The antibody Fv described here covers a surface of a UPF0033 domain-containing protein where a helix lies beside a β-strand. The patch mixes hydrophobic side chains with several glutamates, and the strand offers backbone groups for hydrogen bonding.

Target sequence: MKIDKKIDIRGEVCPYTFVKSKLAIEEINPGEVLEVVVDHLPAVENVPRSLENEGHEILEVSKISDEGWKIVVRKKE

Starting Fv sequence: VH: QVQLVQSGAEVKKPGASVKVSCKASGYLFSFYATHWVRQAPGQGLEWMGYIIVHKGEIKYNEKFKGKATMTSDTSASTAYMELSSLRSDDTAVYYCARTLLVTTPLLAYWGQGTTVTVSS VL: DIVMTQSPSTLSASVGDRVTITCKASQSIDDYLAWYQQKPGKAPKLLISDATTLQSGVPSRFSGSGSGTEFTLTISSLQPDDFATYFCQQYYSDSVTFGQGTKLEIK

In silico complex, binder last:
């Protein structure tokens, strides 16, 4: 899967995890894909849910290590 | 490490019901779609529908509306499919499958299948 | 529903042969097509996504091609392990449909 933008926001906590994810997705074009790496457990569920509520498509939410999670999202059209 | 383990084989009489379970491990069960697919003996694959827990979304193939009911228990990471008013032509292997991505129906991870035999 | 039609229904071939299985869609599905392999008594295995993208762990002798309405699965040099039934599947719509299957038999 082609990733158009990646951000690593491990060390951040809510609400900054969502704020930074939203700013990142605003920097890409409709239909493009953002990858976000987080380590704040509440963000693992809250960031995808919040991005979905704004109309974006969540493609993947998976653990990448004991201390990190990957969220992959496609920007709405 | 993604794994789907289904309940064991069932033998039922016409008119009965059966509930097949599909226990998920190794992923966030509530986020990924769970699909159900059946295969009658010697036949091809028939898509029955999906459930996406975090969206509260269930979609049935029109052919199975009224026959199949899909539910889940998030605390047990388990999906269920109940078949009602069983007939002999409901004899099949029933699979649960998880998508490769959260919702895109590319069925990358499959349960081992549950054989349901309906006979008098 | 989008009808997926495979040909042939059964294919007999020898080890080392190049084999081709065709799948046709009743309408354009762009490249939203998957191929599965199923061995007797086993669940299907996803081989190819997006018409052409080989899944991890699938031997390179498998390849997919096509877009729109016509798609092919090719095995460049048939091995004994390739004896199975193959299914195409569209995911252009959220109402999934499978082709009827192609049984590959080794002579």

Binder residues carry the prefix H: (heavy chain) or L: (light chain), target residues have none, and numbering is sequential along each chain. All structures and outcomes are computed rather than measured, so real binding may differ.

In the starting design, H:Phe31, H:His54 and H:Lys55 face the helix, while H:Leu28, H:Tyr32 and H:Val102 meet the strand and H:Leu101 touches Met1. This design is the initial lead, and each candidate is built on and compared with the current lead.

The first candidate, H:Val102Arg, changes a CDR-H3 valine that rests against Ile58, Leu59 and Glu60 and shares a backbone hydrogen bond with Leu59. The modelled interface deteriorates sharply, and the Fv can no longer be placed reliably. Although Glu60 offers an opposite charge nearby, long, flexible arginine probably cannot reproduce the close fit of valine.

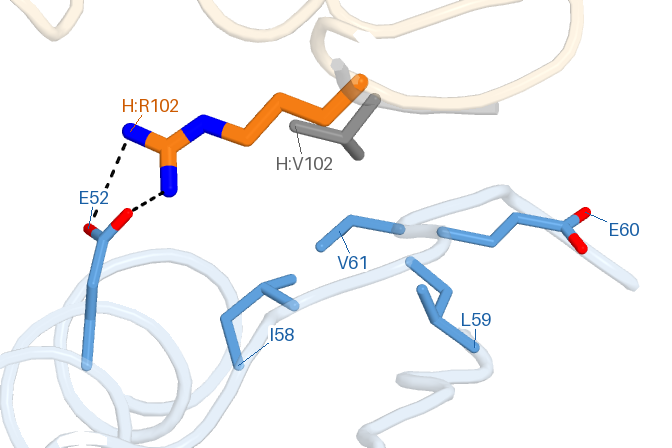
H:Val102Arg, with the old side chain in gray, the new one in orange, and target residues Glu52, Ile58, Leu59, Glu60 and Val61 in blue. These views use one predicted model apiece and draw its polar contacts as dashes; the discussion ignores those that don't recur across predictions.

In CDR-H2, H:His54Tyr replaces a histidine that lies against Glu52 and hydrogen bonds to it. The mutation is predicted to be damaging. No dependable binding geometry emerges, but tyrosine's longer reach may put its hydrogen-bond donor in an unsuitable place for Glu52.

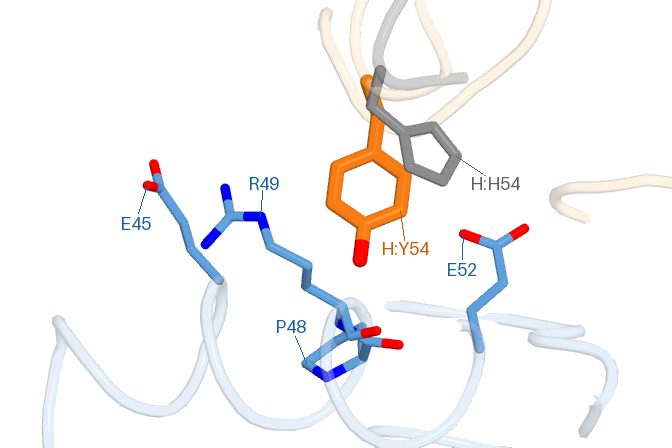
H:His54Tyr beside target residues Glu45, Pro48, Arg49 and Glu52.

H:Val102Ser puts a small polar residue in place of the valine contacting Ile58, Leu59 and Glu60. The predicted damage is severe, leaving the bound arrangement uncertain. Serine has the same backbone groups, so the loss more likely reflects missing hydrophobic surface or a weaker preference for an extended backbone.

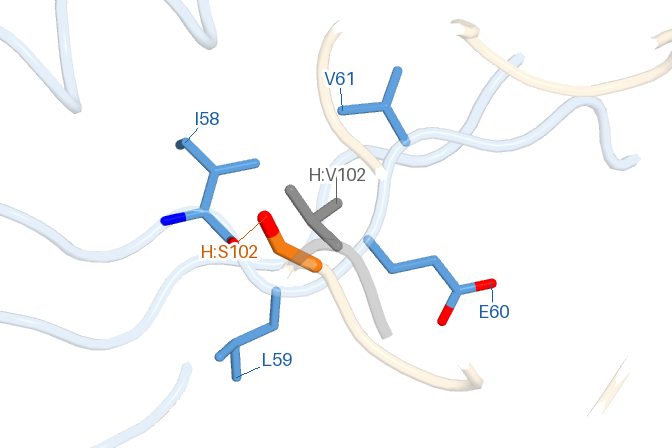
H:Val102Ser with target residues Ile58 to Val61.

H:Val102Leu exchanges the same strand-facing valine for a larger aliphatic residue. Here the modelled interface deteriorates greatly, and no trustworthy complex results. Hydrophobicity alone appears insufficient: arginine, serine and leucine all lack valine's compact β-branched shape, which may support both the packing and the backbone pairing with Leu59.

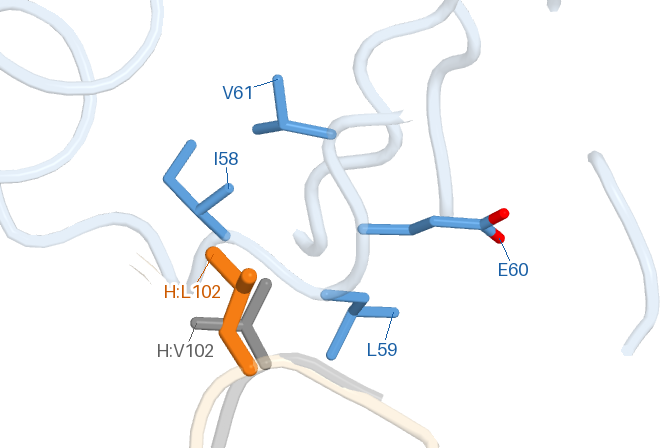
H:Val102Leu with target residues Ile58 to Val61.

H:Val53Pro alters a CDR-H2 residue with no consistent target contact. The modelled interface improves, and this candidate becomes the current lead. Proline makes no steady contact either, but CDR-H1 gains backbone hydrogen bonds from H:Gly26 to Lys63 and from H:Leu28 to Val61, while H:Tyr27 settles against Ser62. The salt bridge between H:Lys55 and Glu52 disappears, as does the contact of H:Val102 with Glu60. Proline may stiffen its loop and shift the Fv toward fuller pairing with the strand.

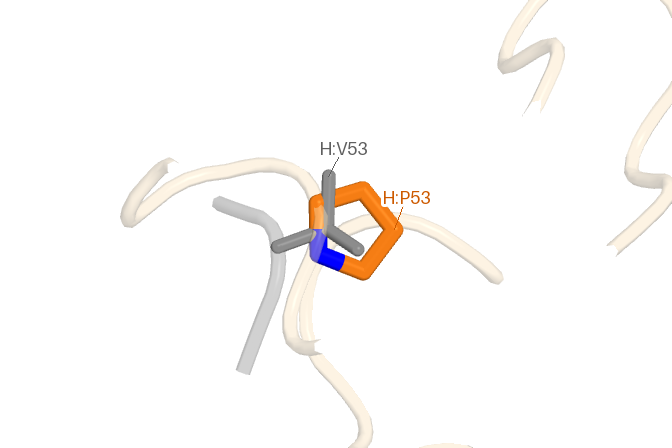
H:Val53Pro, with no target residue close enough to be drawn.

H:Phe31Arg replaces a CDR-H1 ring that, in the current lead, sits against Pro48, Arg49 and Ile58. This is predicted to be highly damaging, and the position of the Fv becomes unclear. Arginine probably sacrifices nonpolar packing between helix and strand while bringing a positive charge close to Arg49.

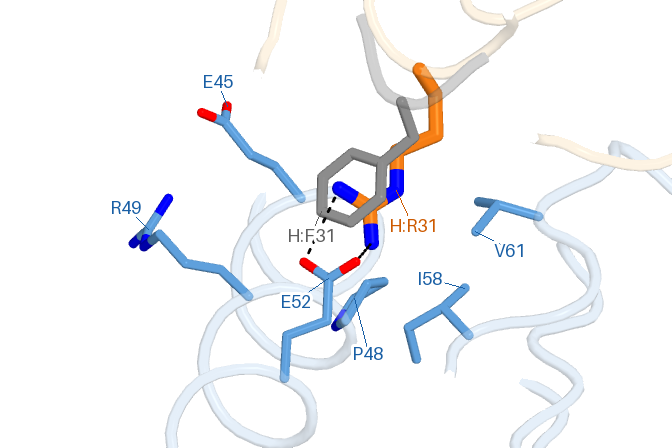
H:Phe31Arg among target residues including Pro48, Arg49, Glu52 and Ile58.

With H:His54Leu, an aliphatic side chain takes the place of the histidine bonded to Glu52. A large deterioration of the modelled interface follows, with no well-defined binding mode. Leucine's side chain cannot hydrogen bond, and together with the tyrosine result this suggests that Glu52 needs a donor of suitable size and orientation.

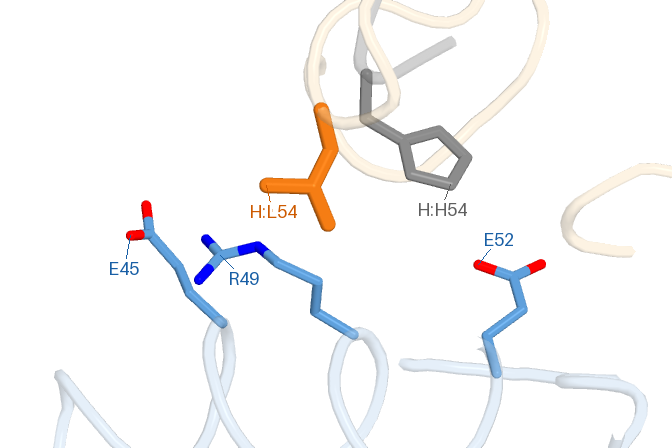
H:His54Leu near target residues Glu45, Arg49 and Glu52.

H:Pro105Tyr changes a CDR-H3 proline that has no stable contact with the target. The mutation is predicted to be advantageous and is carried forward. Tyrosine forms no lasting contact itself, but nearby H:Thr103 gives up a hydrogen bond to Glu57 and gains packing against Leu59. Releasing the proline's backbone constraint may let the loop sit differently on the strand.

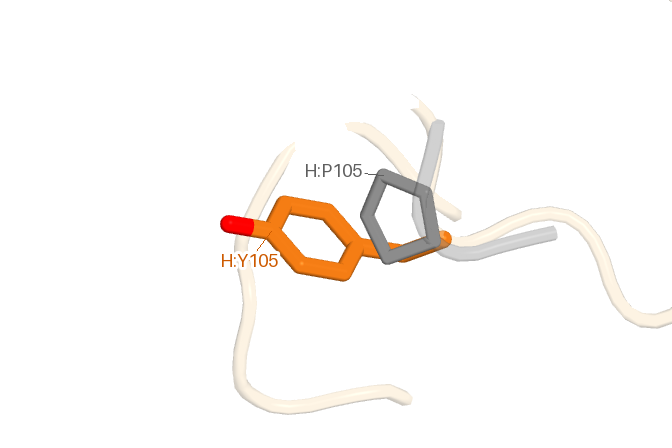
H:Pro105Tyr, with no target residue near enough to show.

H:Tyr27Gln substitutes an amide for the CDR-H1 ring lying against Ser62. It is predicted to be tolerated, with essentially no change, so the current lead keeps tyrosine. Glutamine only grazes Val61, Ser62 and Trp69. Elsewhere, H:Tyr32 gains packing with Val61 and H:Leu101 with Glu60, while H:His54 loses packing with Glu52. These shifts may offset one another, and the ring appears dispensable.

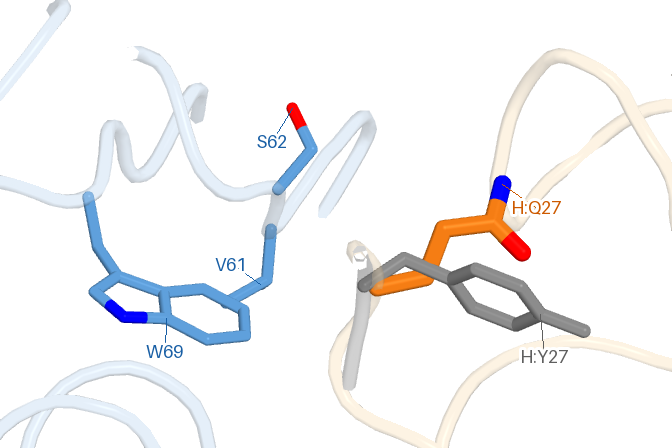
H:Tyr27Gln alongside target residues Val61, Ser62 and Trp69.

On the light chain, L:Tyr32Glu introduces a negative charge at a CDR-L1 position without a persistent target contact. The modelled interface improves, and the mutation joins the current lead. The glutamate does not steadily engage the target and nothing is gained or lost elsewhere, so the contacts do not explain this result.

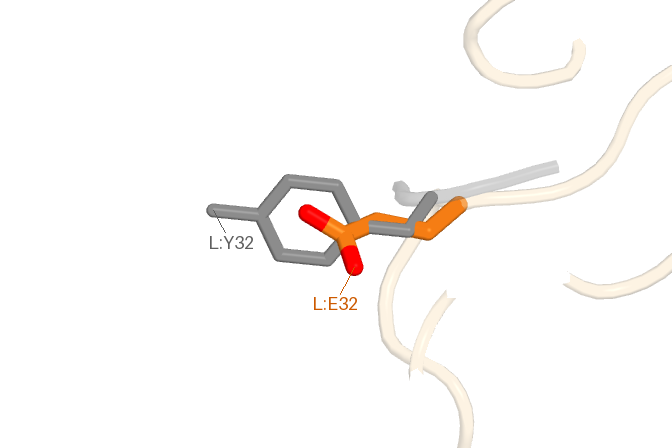
L:Tyr32Glu, with no target residue within drawing distance.

H:Tyr32Phe removes the hydroxyl from a CDR-H1 tyrosine that hydrogen bonds to the backbone of Val61. Predicted to be advantageous, this mutation is also retained. The ring now lies against Glu60, H:Arg98 forms a salt bridge with that glutamate, and H:Leu101 gains contact with Leu59. Without its hydroxyl tether, the ring may settle in a way that lets CDR-H3 approach, repaying the lost hydrogen bond.

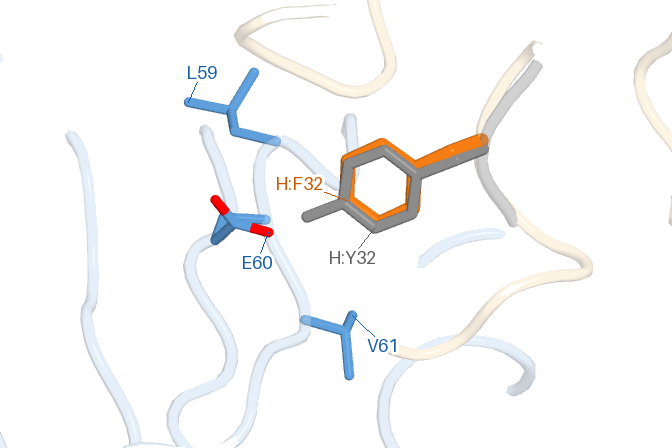
H:Tyr32Phe with target residues Leu59, Glu60 and Val61.

H:Leu28Ile moves the branch point of a side chain that touches Glu45 and Val61, at a position whose backbone pairs with Val61. The modelled interface deteriorates severely, and no reliable placement is found. Because size and hydrophobicity hardly change, shape is the likely cause: branching beside the backbone may crowd the pairing or leave the space at leucine's tip unfilled.

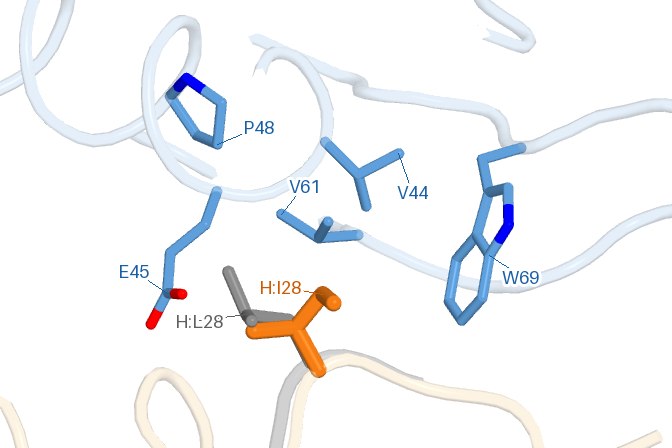
H:Leu28Ile among target residues Val44, Glu45, Pro48, Val61 and Trp69.

H:Leu28Ala trims the same leucine, with its contacts to Glu45 and Val61, to a methyl group. The change is predicted to be strongly damaging. Alanine keeps the backbone hydrogen bond and packing with Val61 but no longer reaches Glu45. H:Ser30 now hydrogen bonds to Glu45, and H:Phe31 gains contact with Glu45 while losing Ile58. Backbone pairing thus seems insufficient, and both replacements point to a need for leucine's reach and shape.

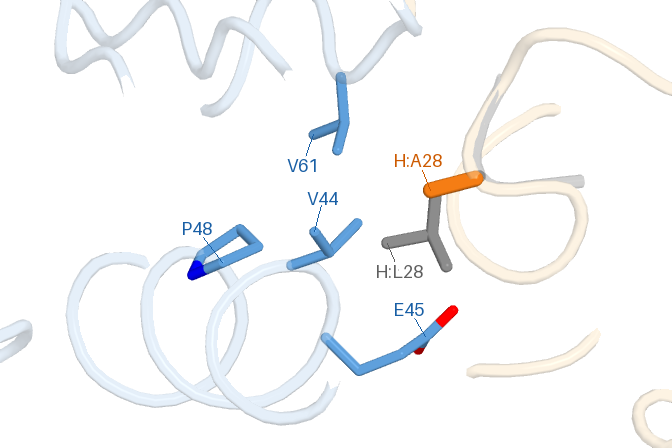
H:Leu28Ala with target residues Val44, Glu45, Pro48 and Val61.

H:Phe31Trp enlarges the ring that meets Pro48, Arg49 and Ile58. With this candidate the modelled interface deteriorates. Tryptophan keeps those partners and adds Glu52, and H:Leu28 gains Val44, so the contacts alone do not account for the decline. The site may simply fit phenylalanine better than either a bulkier ring or a charged chain.

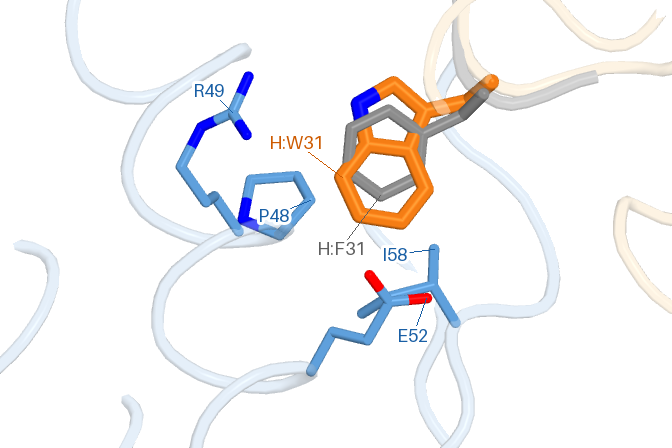
H:Phe31Trp beside target residues Pro48, Arg49, Glu52 and Ile58.

H:Phe32Met swaps the ring resting on Glu60 for a flexible hydrophobic chain. The predicted effect is very damaging. Methionine still touches Glu60 and H:Arg98 gains a hydrogen bond to Ser62, but H:Val102 loses its packing with Ile58. A rigid ring, which both phenylalanine and tyrosine provide, may help hold CDR-H3 against the strand.

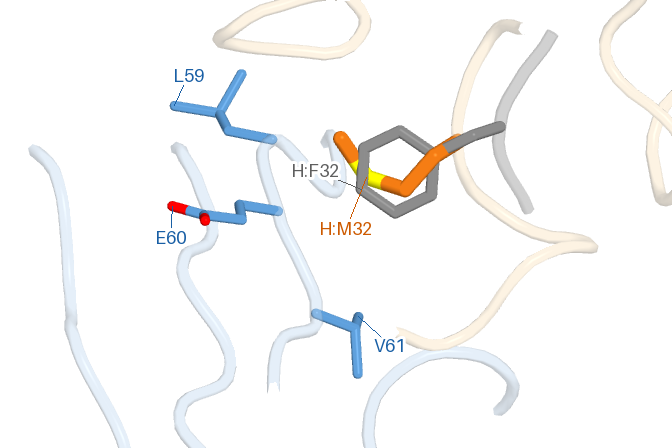
H:Phe32Met with target residues Leu59, Glu60 and Val61.

The best design overall is H:Tyr32Phe + H:Val53Pro + H:Pro105Tyr + L:Tyr32Glu. Its modelled interface is greatly improved over the start and is predicted with confidence.

Final Fv sequence: VH: QVQLVQSGAEVKKPGASVKVSCKASGYLFSFFATHWVRQAPGQGLEWMGYIIPHKGEIKYNEKFKGKATMTSDTSASTAYMELSSLRSDDTAVYYCARTLLVTTYLLAYWGQGTTVTVSS VL: DIVMTQSPSTLSASVGDRVTITCKASQSIDDELAWYQQKPGKAPKLLISDATTLQSGVPSRFSGSGSGTEFTLTISSLQPDDFATYFCQQYYSDSVTFGQGTKLEIK

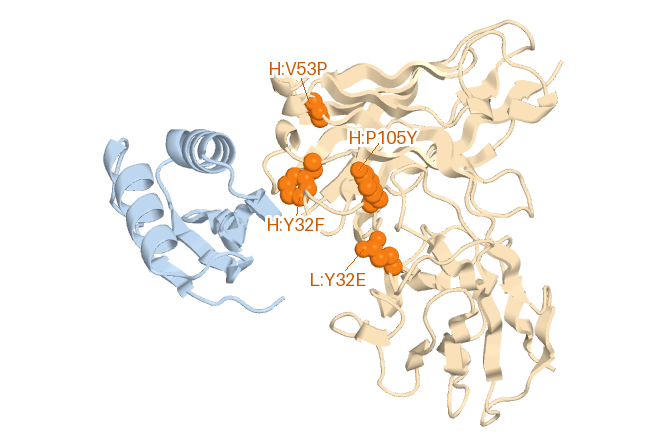
The final complex, with the target in pale blue, the binder in pale orange and the side chains that differ from the start as orange spheres.

Against this target, the predictions favor a heavy chain that pairs its backbone with the exposed strand: H:Gly26 with Lys63, H:Leu28 with Val61 and H:Val102 with Leu59. Around that pairing they favor precise shapes, namely compact, β-branched valine at H:102, leucine at H:28, and phenylalanine at H:31 against Pro48, Arg49 and Ile58. Histidine is preferred at H:54 for its hydrogen bond to Glu52, and phenylalanine at H:32, beside the salt bridge from H:Arg98 to Glu60. H:Leu101 and H:Thr103 add packing around Leu59, while H:27 accepts either tyrosine or glutamine.

The predictions disfavor arginine at H:31 and H:102 despite the nearby glutamates, smaller side chains at H:28 and H:102, tyrosine or leucine at H:54, and loss of the ring at H:32. Even conservative swaps at H:28, H:31 and H:102 are computed to be costly. Most of the predicted gains instead come from loop positions with no steady target contact, which makes these worth varying while the closely fitted residues are preserved.